Substitutions in a minibinder against a Vagococcus recombinase family protein

A surface that mixes greasy side chains, charged groups and exposed backbone poses an awkward problem: a binder must cover the nonpolar parts without stripping water from polar groups and leaving them unpartnered. The target here, a recombinase family protein from Vagococcus (possibly just one domain of it), presents such a surface to an 84-residue minibinder. All structures and binding outcomes below are predicted, and none has been measured.

Target sequence: MASYGYIKKTSEMTKIIEQVNTISQYEVANIFIDDDNTSVEFQVLYESLEKGDSLVITSLSVFEQTLRQLEELFLKLHELNIRLIIVNEGIDTSESSSSNYFRIMLDLVQMEKVVAKQLTLKRMAKARENGIVGGRPSLAQKVIDEIIYLRKQHKKSIRQIASECDVSVGSVYKYVTQNEELNTIVSEKEEFGVR

Starting binder sequence: MSREEKLARIADAFELVLQLIQAMYDQGDDKNVEHFIQALIRIRKIFEKEGVPRSKLLEILREGAKENTSEEVAEIVMKRVLEA

A model of the two together, with the target as the first chain:
């Protein structure tokens, strides 16, 4: 079992000072240091990690990655039961107060993926609504929702829907076609969970 | 990790701290000069406990100081680290 420190040399000297002072207080087998624009030494450290090792950092920001980009790291640290110490956040995954840290972070990554998908669908729906403007005046949204419901749930023809909703065949065709185009885009994009 | 890879990373750690000491010395920031001298002493002691001979660590530190600090700062650092 070995303990390692990691330092990212940022352009901000106060953050470099903080990292040096913090990491130097831990008994580590080695210290890996990257310049601001590289992760070469971190990749060596990452590949060197073995079950039960420890990693000491001042802040997650040393990785300069989004939470989603850190998913692979958290998976590996969790699988190998790595003790992660994040000094500025008061995290030590060997302590009971932080023993679920990796699971919580991985759940947050999954939640971020779900929210990103929901926002994409919302933007596509707004683009469709805005693209309806022109030609015949726009229908009330409740009528549009009924048209789509009858198409999706009851699989009615465009003519049947036009008759039932008292709307022109052209209008029904317009809304059904736009909805099917959006659903095709959504179906072709898959979001994968952390699992 | 090979012994040479470990020693190279120790040299990189010393180099970083020495560069900070020189920068703080140039700015007249005596408080941070002292803090980083203490950091060097702690780092030396940590690696001694990990089995690296003190003489080897001092050799690496001296080479790092030669490359990264003025002669004046190198003399100050080596005296302080030797005394501890």

On the target, a helix carrying M13, I16, I17, V20 and S24 leads through a loop, Y26 to A29, into a strand, N30 to I33, with E41 on another helix nearby. The binder meets this site with its first two helices. Each variant is made from, and compared with, the best design so far, called the template.

Once R9Y and F36G are introduced, the binder is predicted to hold the target more loosely. In the template, R9 on helix 1 lies against target N30 and F32 and forms a salt bridge with E41, while F36 on helix 2 covers target I17 and V20. The variant cannot be placed reliably. Losing the charge pair or the nonpolar cover could explain this, and neither substitution is kept.

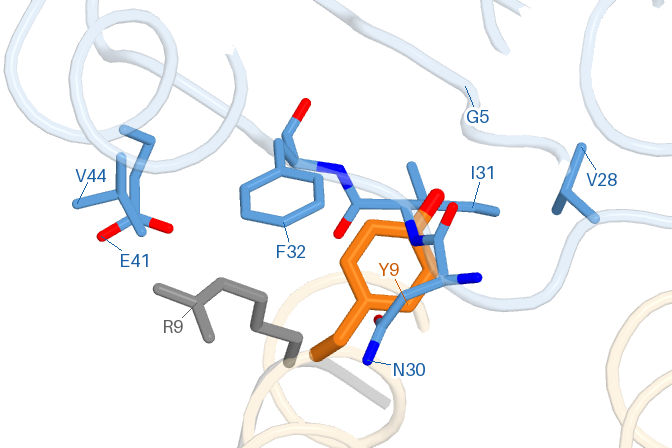
R9Y overlaid on the template's pose near target N30, F32 and E41, with the old side chain gray, the new one orange and target residues blue. Dashes in these pictures mark polar contacts in a single prediction; the text counts only contacts that most of the models share.

For L16Y with F47V, predicted binding is lower. Binder L16, on helix 1, nestles among target I7, K9, V20 and I33, and F47, on helix 2, meets target N30. No dependable arrangement emerges for the variant. Tyrosine may be too bulky or valine too short, but the pair does not separate these possibilities.

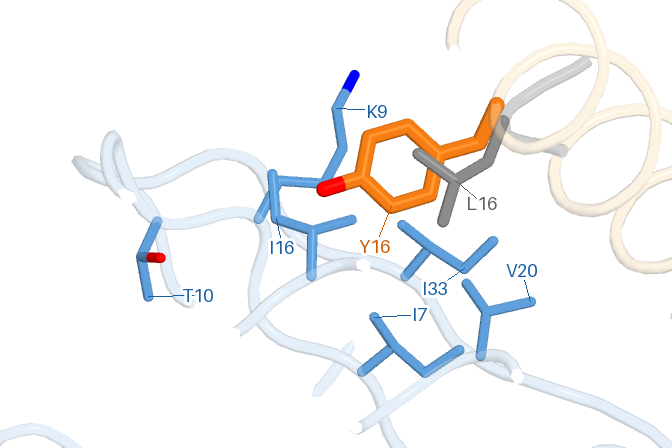
L16Y overlaid on the template's pose among target I7, K9, V20 and I33.

The variant carrying L16V and I43L is expected to bind less tightly than the template. It shortens binder residue 16 and reshapes residue 43, which rests on target S24 from helix 2. Both stay nonpolar, so shape may matter, but the variant's position is too uncertain for contacts to explain the loss.

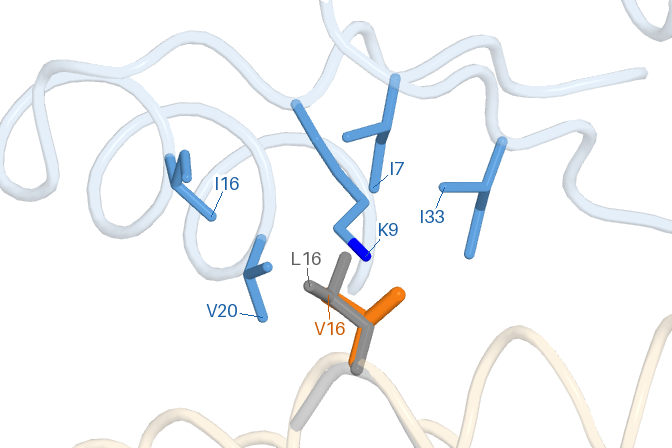
L16V overlaid on the template's pose among target I7, K9, I16, V20 and I33.

Modelled binding after L20Y deteriorates. Binder L20, on helix 1, sits against target M13 and I16, and with tyrosine there is no trustworthy placement. A large ring tipped with a hydroxyl plausibly fits this greasy patch poorly. The starting design remains the template.

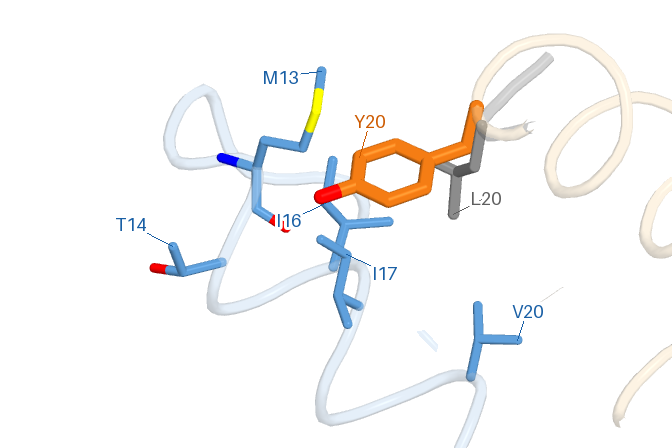
L20Y overlaid on the template's pose beside target M13, I16 and I17.

Once E50N is introduced, the binder is predicted to hold the target far more tightly. The glutamate on helix 2 simply leans on target A29, whereas asparagine keeps that contact and hydrogen-bonds to the backbone of target V28. Its amide can donate a hydrogen bond, which a carboxylate cannot, and removing negative charge near target E27 may also help. Elsewhere, binder L16 reaches target I16, and binder H35 contacts and hydrogen-bonds to target N21. This variant becomes the template.

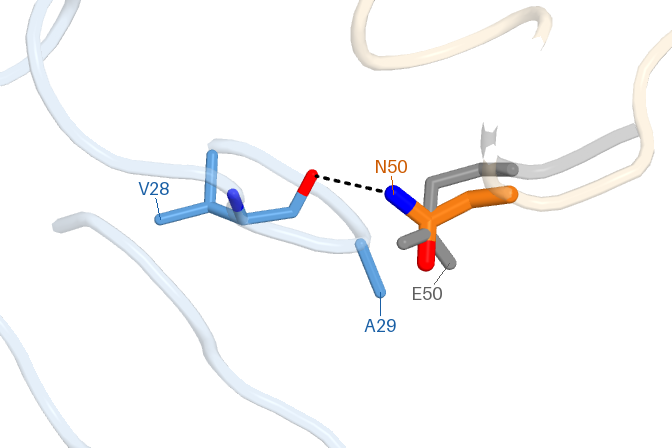
E50N beside target V28 and A29.

For R42Y, computed binding is much lower. Binder R42, on helix 2, hydrogen-bonds to the backbone of target S24, and the tyrosine variant has no reliable bound arrangement. A rigid ring probably cannot put a donor where the long, flexible arginine does.

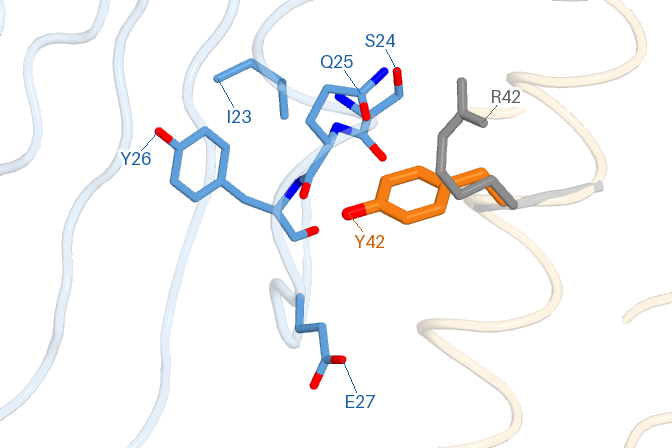
R42Y overlaid on the template's pose near target S24, Q25 and E27.

The N50I variant is expected to bind far less tightly than the template. Binder N50 touches target A29 and bonds to the V28 backbone, but an isoleucine side chain cannot hydrogen-bond, and the complex becomes uncertain. Taken with the glutamate result, this suggests that the loop prefers a neutral, polar partner here. N50 stays.

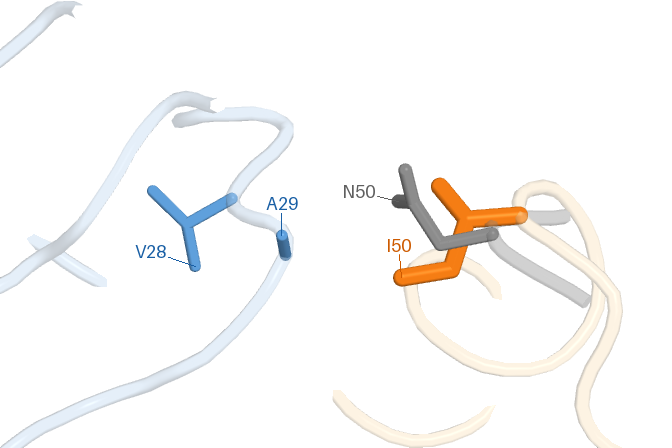
N50I beside target V28 and A29.

Predicted binding after A13T improves. Binder A13, on helix 1, rests against target I31, while threonine only grazes I31 and I33. These contacts do not explain the gain. A13T joins E50N in the template.

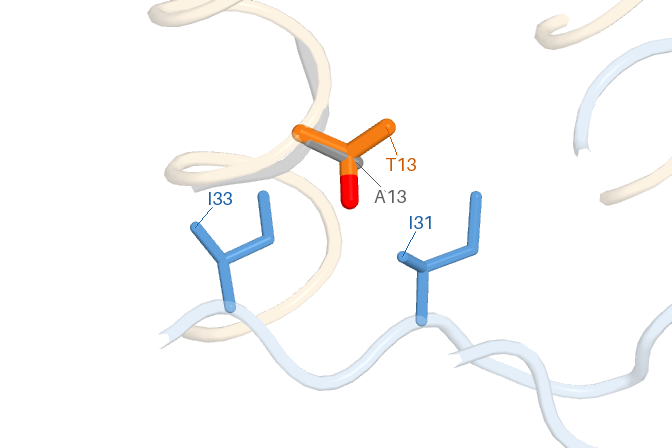
A13T beside target I31 and I33.

Once I46F is introduced, the modelled binder holds the target far more loosely. Binder I46, on helix 2, lies against target E27, but phenylalanine meets A29 instead. Binder T13 gains contact with target I31, while binder F47 loses it and binder K49 no longer rests on target E27. The larger ring seems to unsettle its neighbours.

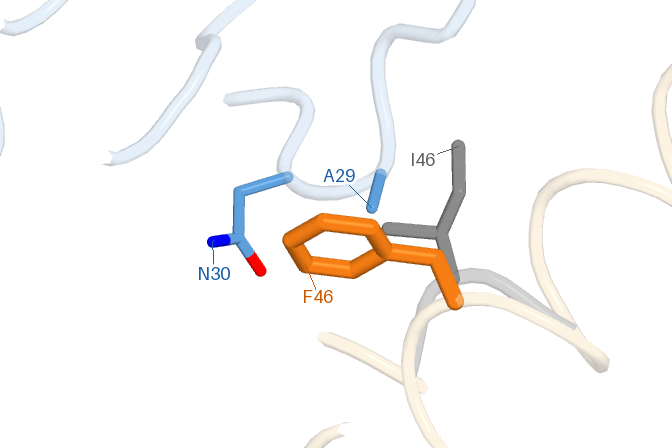
I46F near target A29 and N30, with the old binder overlaid on the new pose.

For K6R with I46F, predicted binding is much lower. Binder K6, on helix 1, makes a backbone hydrogen bond with target N30, which arginine merely brushes. The phenylalanine now lies against target Y26 and E27. Binder M24 gains target I17, but binder F47 again loses target I31. Since I46F is costly alone, the share due to K6R is unclear.

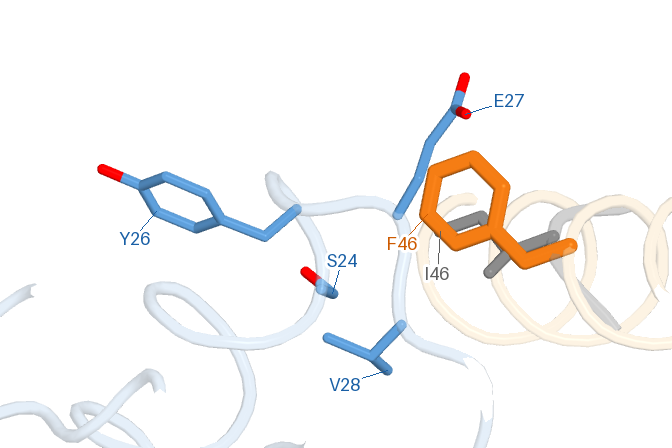
I46F beside target S24, Y26, E27 and V28.

The variant carrying D12K and I46F is expected to bind far less tightly than the template. Binder D12, on helix 1, only skims target I33, and I46 contacts target E27. Neither replacement can be located with confidence. I46F could account for the loss, so this says little about reversing the charge at position 12. The template keeps K6, D12 and I46.

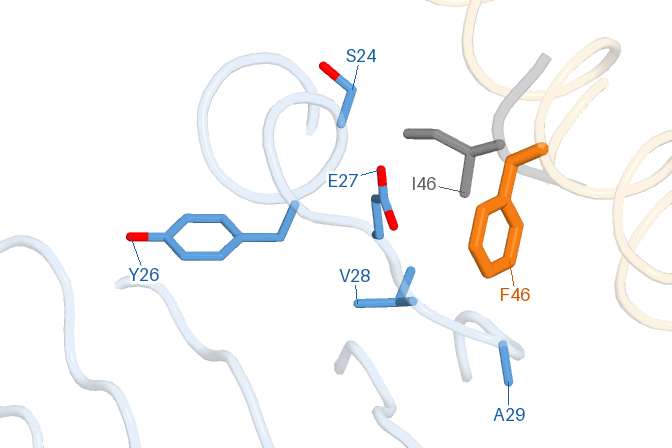
I46F beside target S24 and the loop from Y26 to A29.

Computed binding after L16T and F36L improves. Binder L16 touches target I7, K9, I16, V20 and I33, of which the smaller threonine keeps K9 and I33. Binder L36 covers target I17 and V20 as phenylalanine does. Nearby, binder T13, V17 and A23 gain contact with target I31, V20 and M13 respectively, although binder L20 leaves target V20 and binder H35 lets go of target N21. Smaller side chains may let helix 1 settle more snugly, but neither substitution can take the credit alone. Both enter the template.

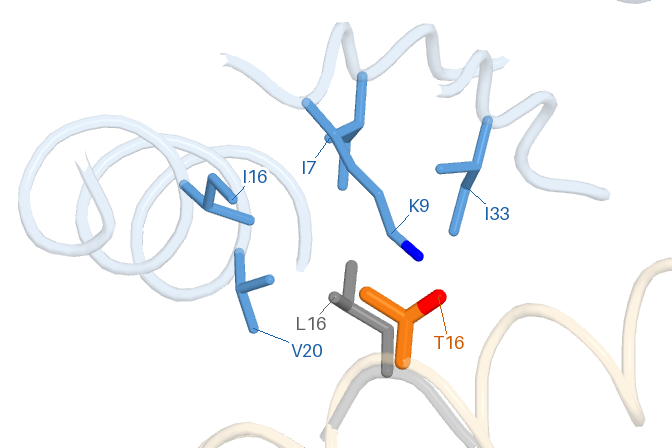
L16T among target I7, K9, I16, V20 and I33.

Once R9P is introduced, the binder is predicted to hold the target far more loosely. Proline keeps arginine's contact with target N30 but loses F32 and the salt bridge to E41. Binder D12 now lies close to the like-charged target E41, and binder N50 slips off target A29. Proline lacks a backbone NH and may also distort the helix.

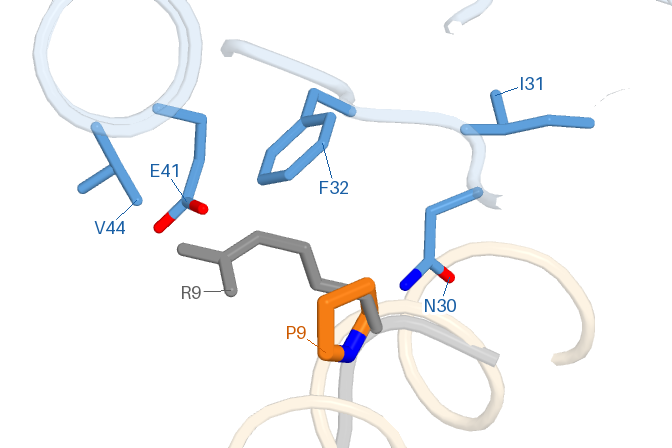
R9P near target N30, F32 and E41.

For R9Y alone, modelled binding is lower. Tyrosine lies against target F32 and E41 and hydrogen-bonds to E41, and binder I46 gains target S24. Arginine's contact with target N30 is gone, however, and a neutral hydrogen bond probably replaces the salt bridge only in part.

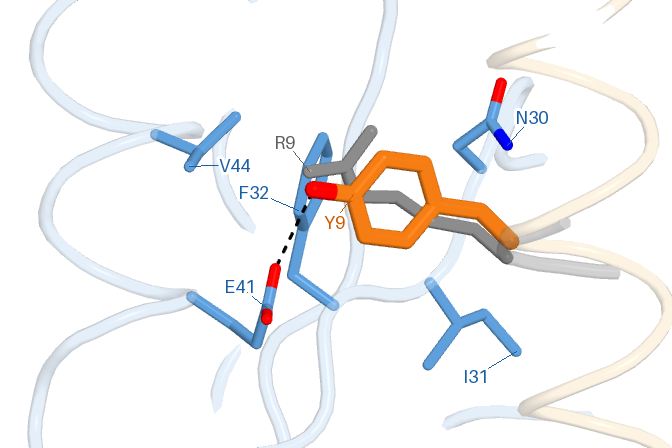
R9Y near target N30, F32, E41 and V44.

The variant carrying R9F and F47T is expected to bind far less tightly than the template. Binder F9 touches target F32, E41 and V44 but cannot pair with the carboxylate, which again has binder D12 close by. Binder F47 spans target A29, N30 and I31, whereas threonine makes no lasting contact. Either loss could matter, and a new hydrogen bond from binder T13 to the target I31 backbone evidently does not compensate.

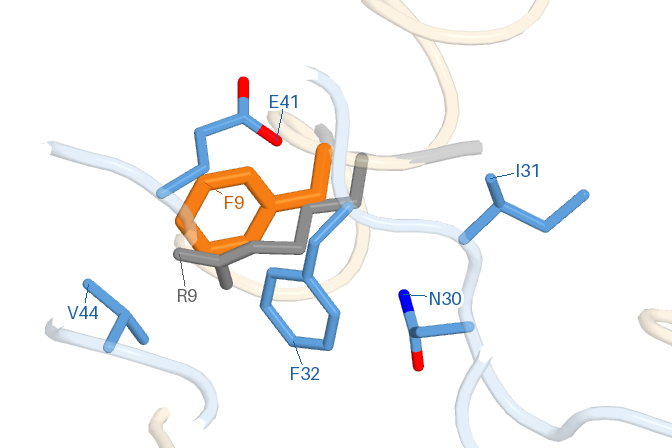
R9F near target F32, E41 and V44.

Predicted binding after R9L deteriorates sharply. Leucine holds none of arginine's partners, and the binder shifts, separating its M24, R42 and F47 side chains from close packing with target M13, S24 and N30 respectively. Across these replacements, position 9 appears to need both reach and a polar group for target E41. R9 stays.

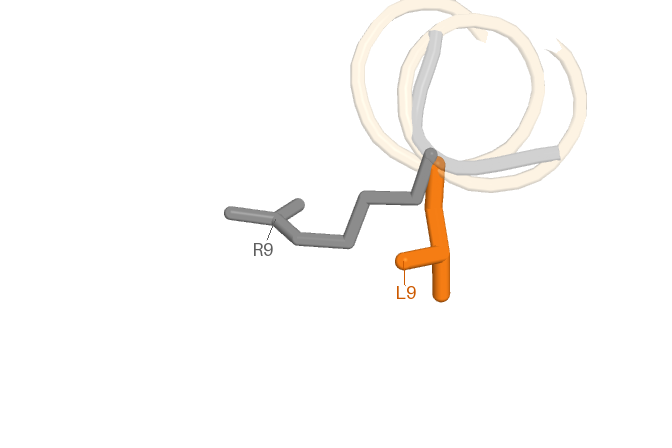
R9L with the old binder overlaid on the new pose and no target residue near enough to draw.

Once F47L is introduced, the binder is predicted to hold the target about as before. Phenylalanine covers target A29, N30 and I31, while leucine scarcely reaches A29. Binder R9 also loses target N30, binder I46 loses target V28, and binder N50 loses its bond to the V28 backbone. The contacts do not explain the steady outcome, which cautions against crediting that bond with the whole benefit of N50. The template keeps F47.

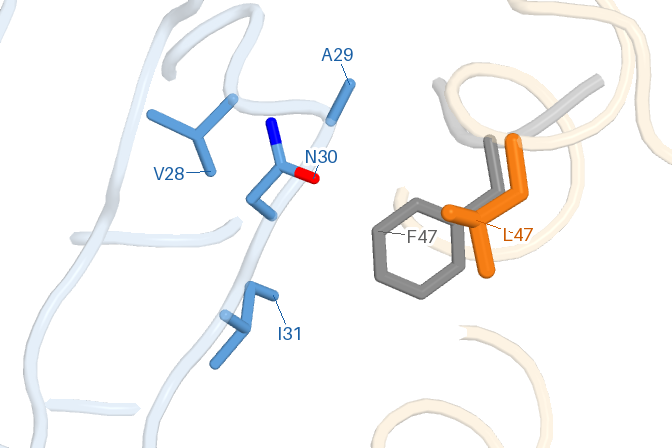
F47L beside target V28, A29, N30 and I31.

The best design overall carries A13T, L16T, F36L and E50N. It is predicted to bind far better than the starting binder, and its interface is modelled with confidence.

Final binder sequence: MSREEKLARIADTFETVLQLIQAMYDQGDDKNVEHLIQALIRIRKIFEKNGVPRSKLLEILREGAKENTSEEVAEIVMKRVLEA

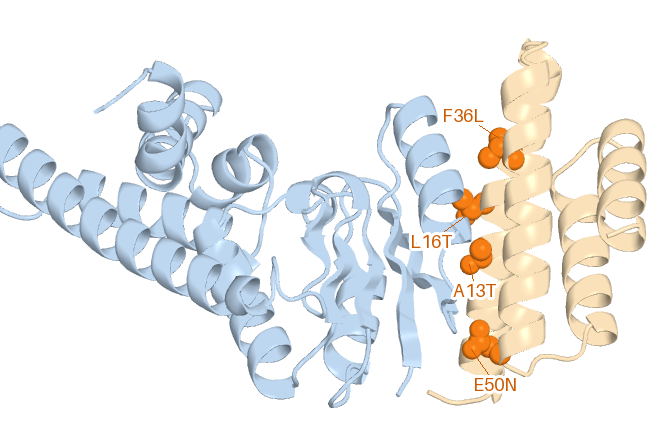
The final complex, with the target pale blue, the binder pale orange and side chains that differ from the start as orange spheres.

Against this target, the predictions favor a modestly sized, largely nonpolar face flanked by specific polar partners. Binder V17, L20, A23, M24 and L36 cover the target helix around M13, I17 and V20, while threonines at 13 and 16 meet the strand, with T16 and L36 supported only as a pair. The favored polar partners are arginine at 9 for target E41, arginine at 42 for target S24 and asparagine at 50 beside the target V28 backbone. Binder K49 also pairs with target E27, though it is never varied. Along the loop, the predictions favor isoleucine at binder position 46 and accept phenylalanine or leucine at 47. They argue against aromatic rings at 20, 42 and 46, uncharged replacements at 9, and glutamate or isoleucine at 50.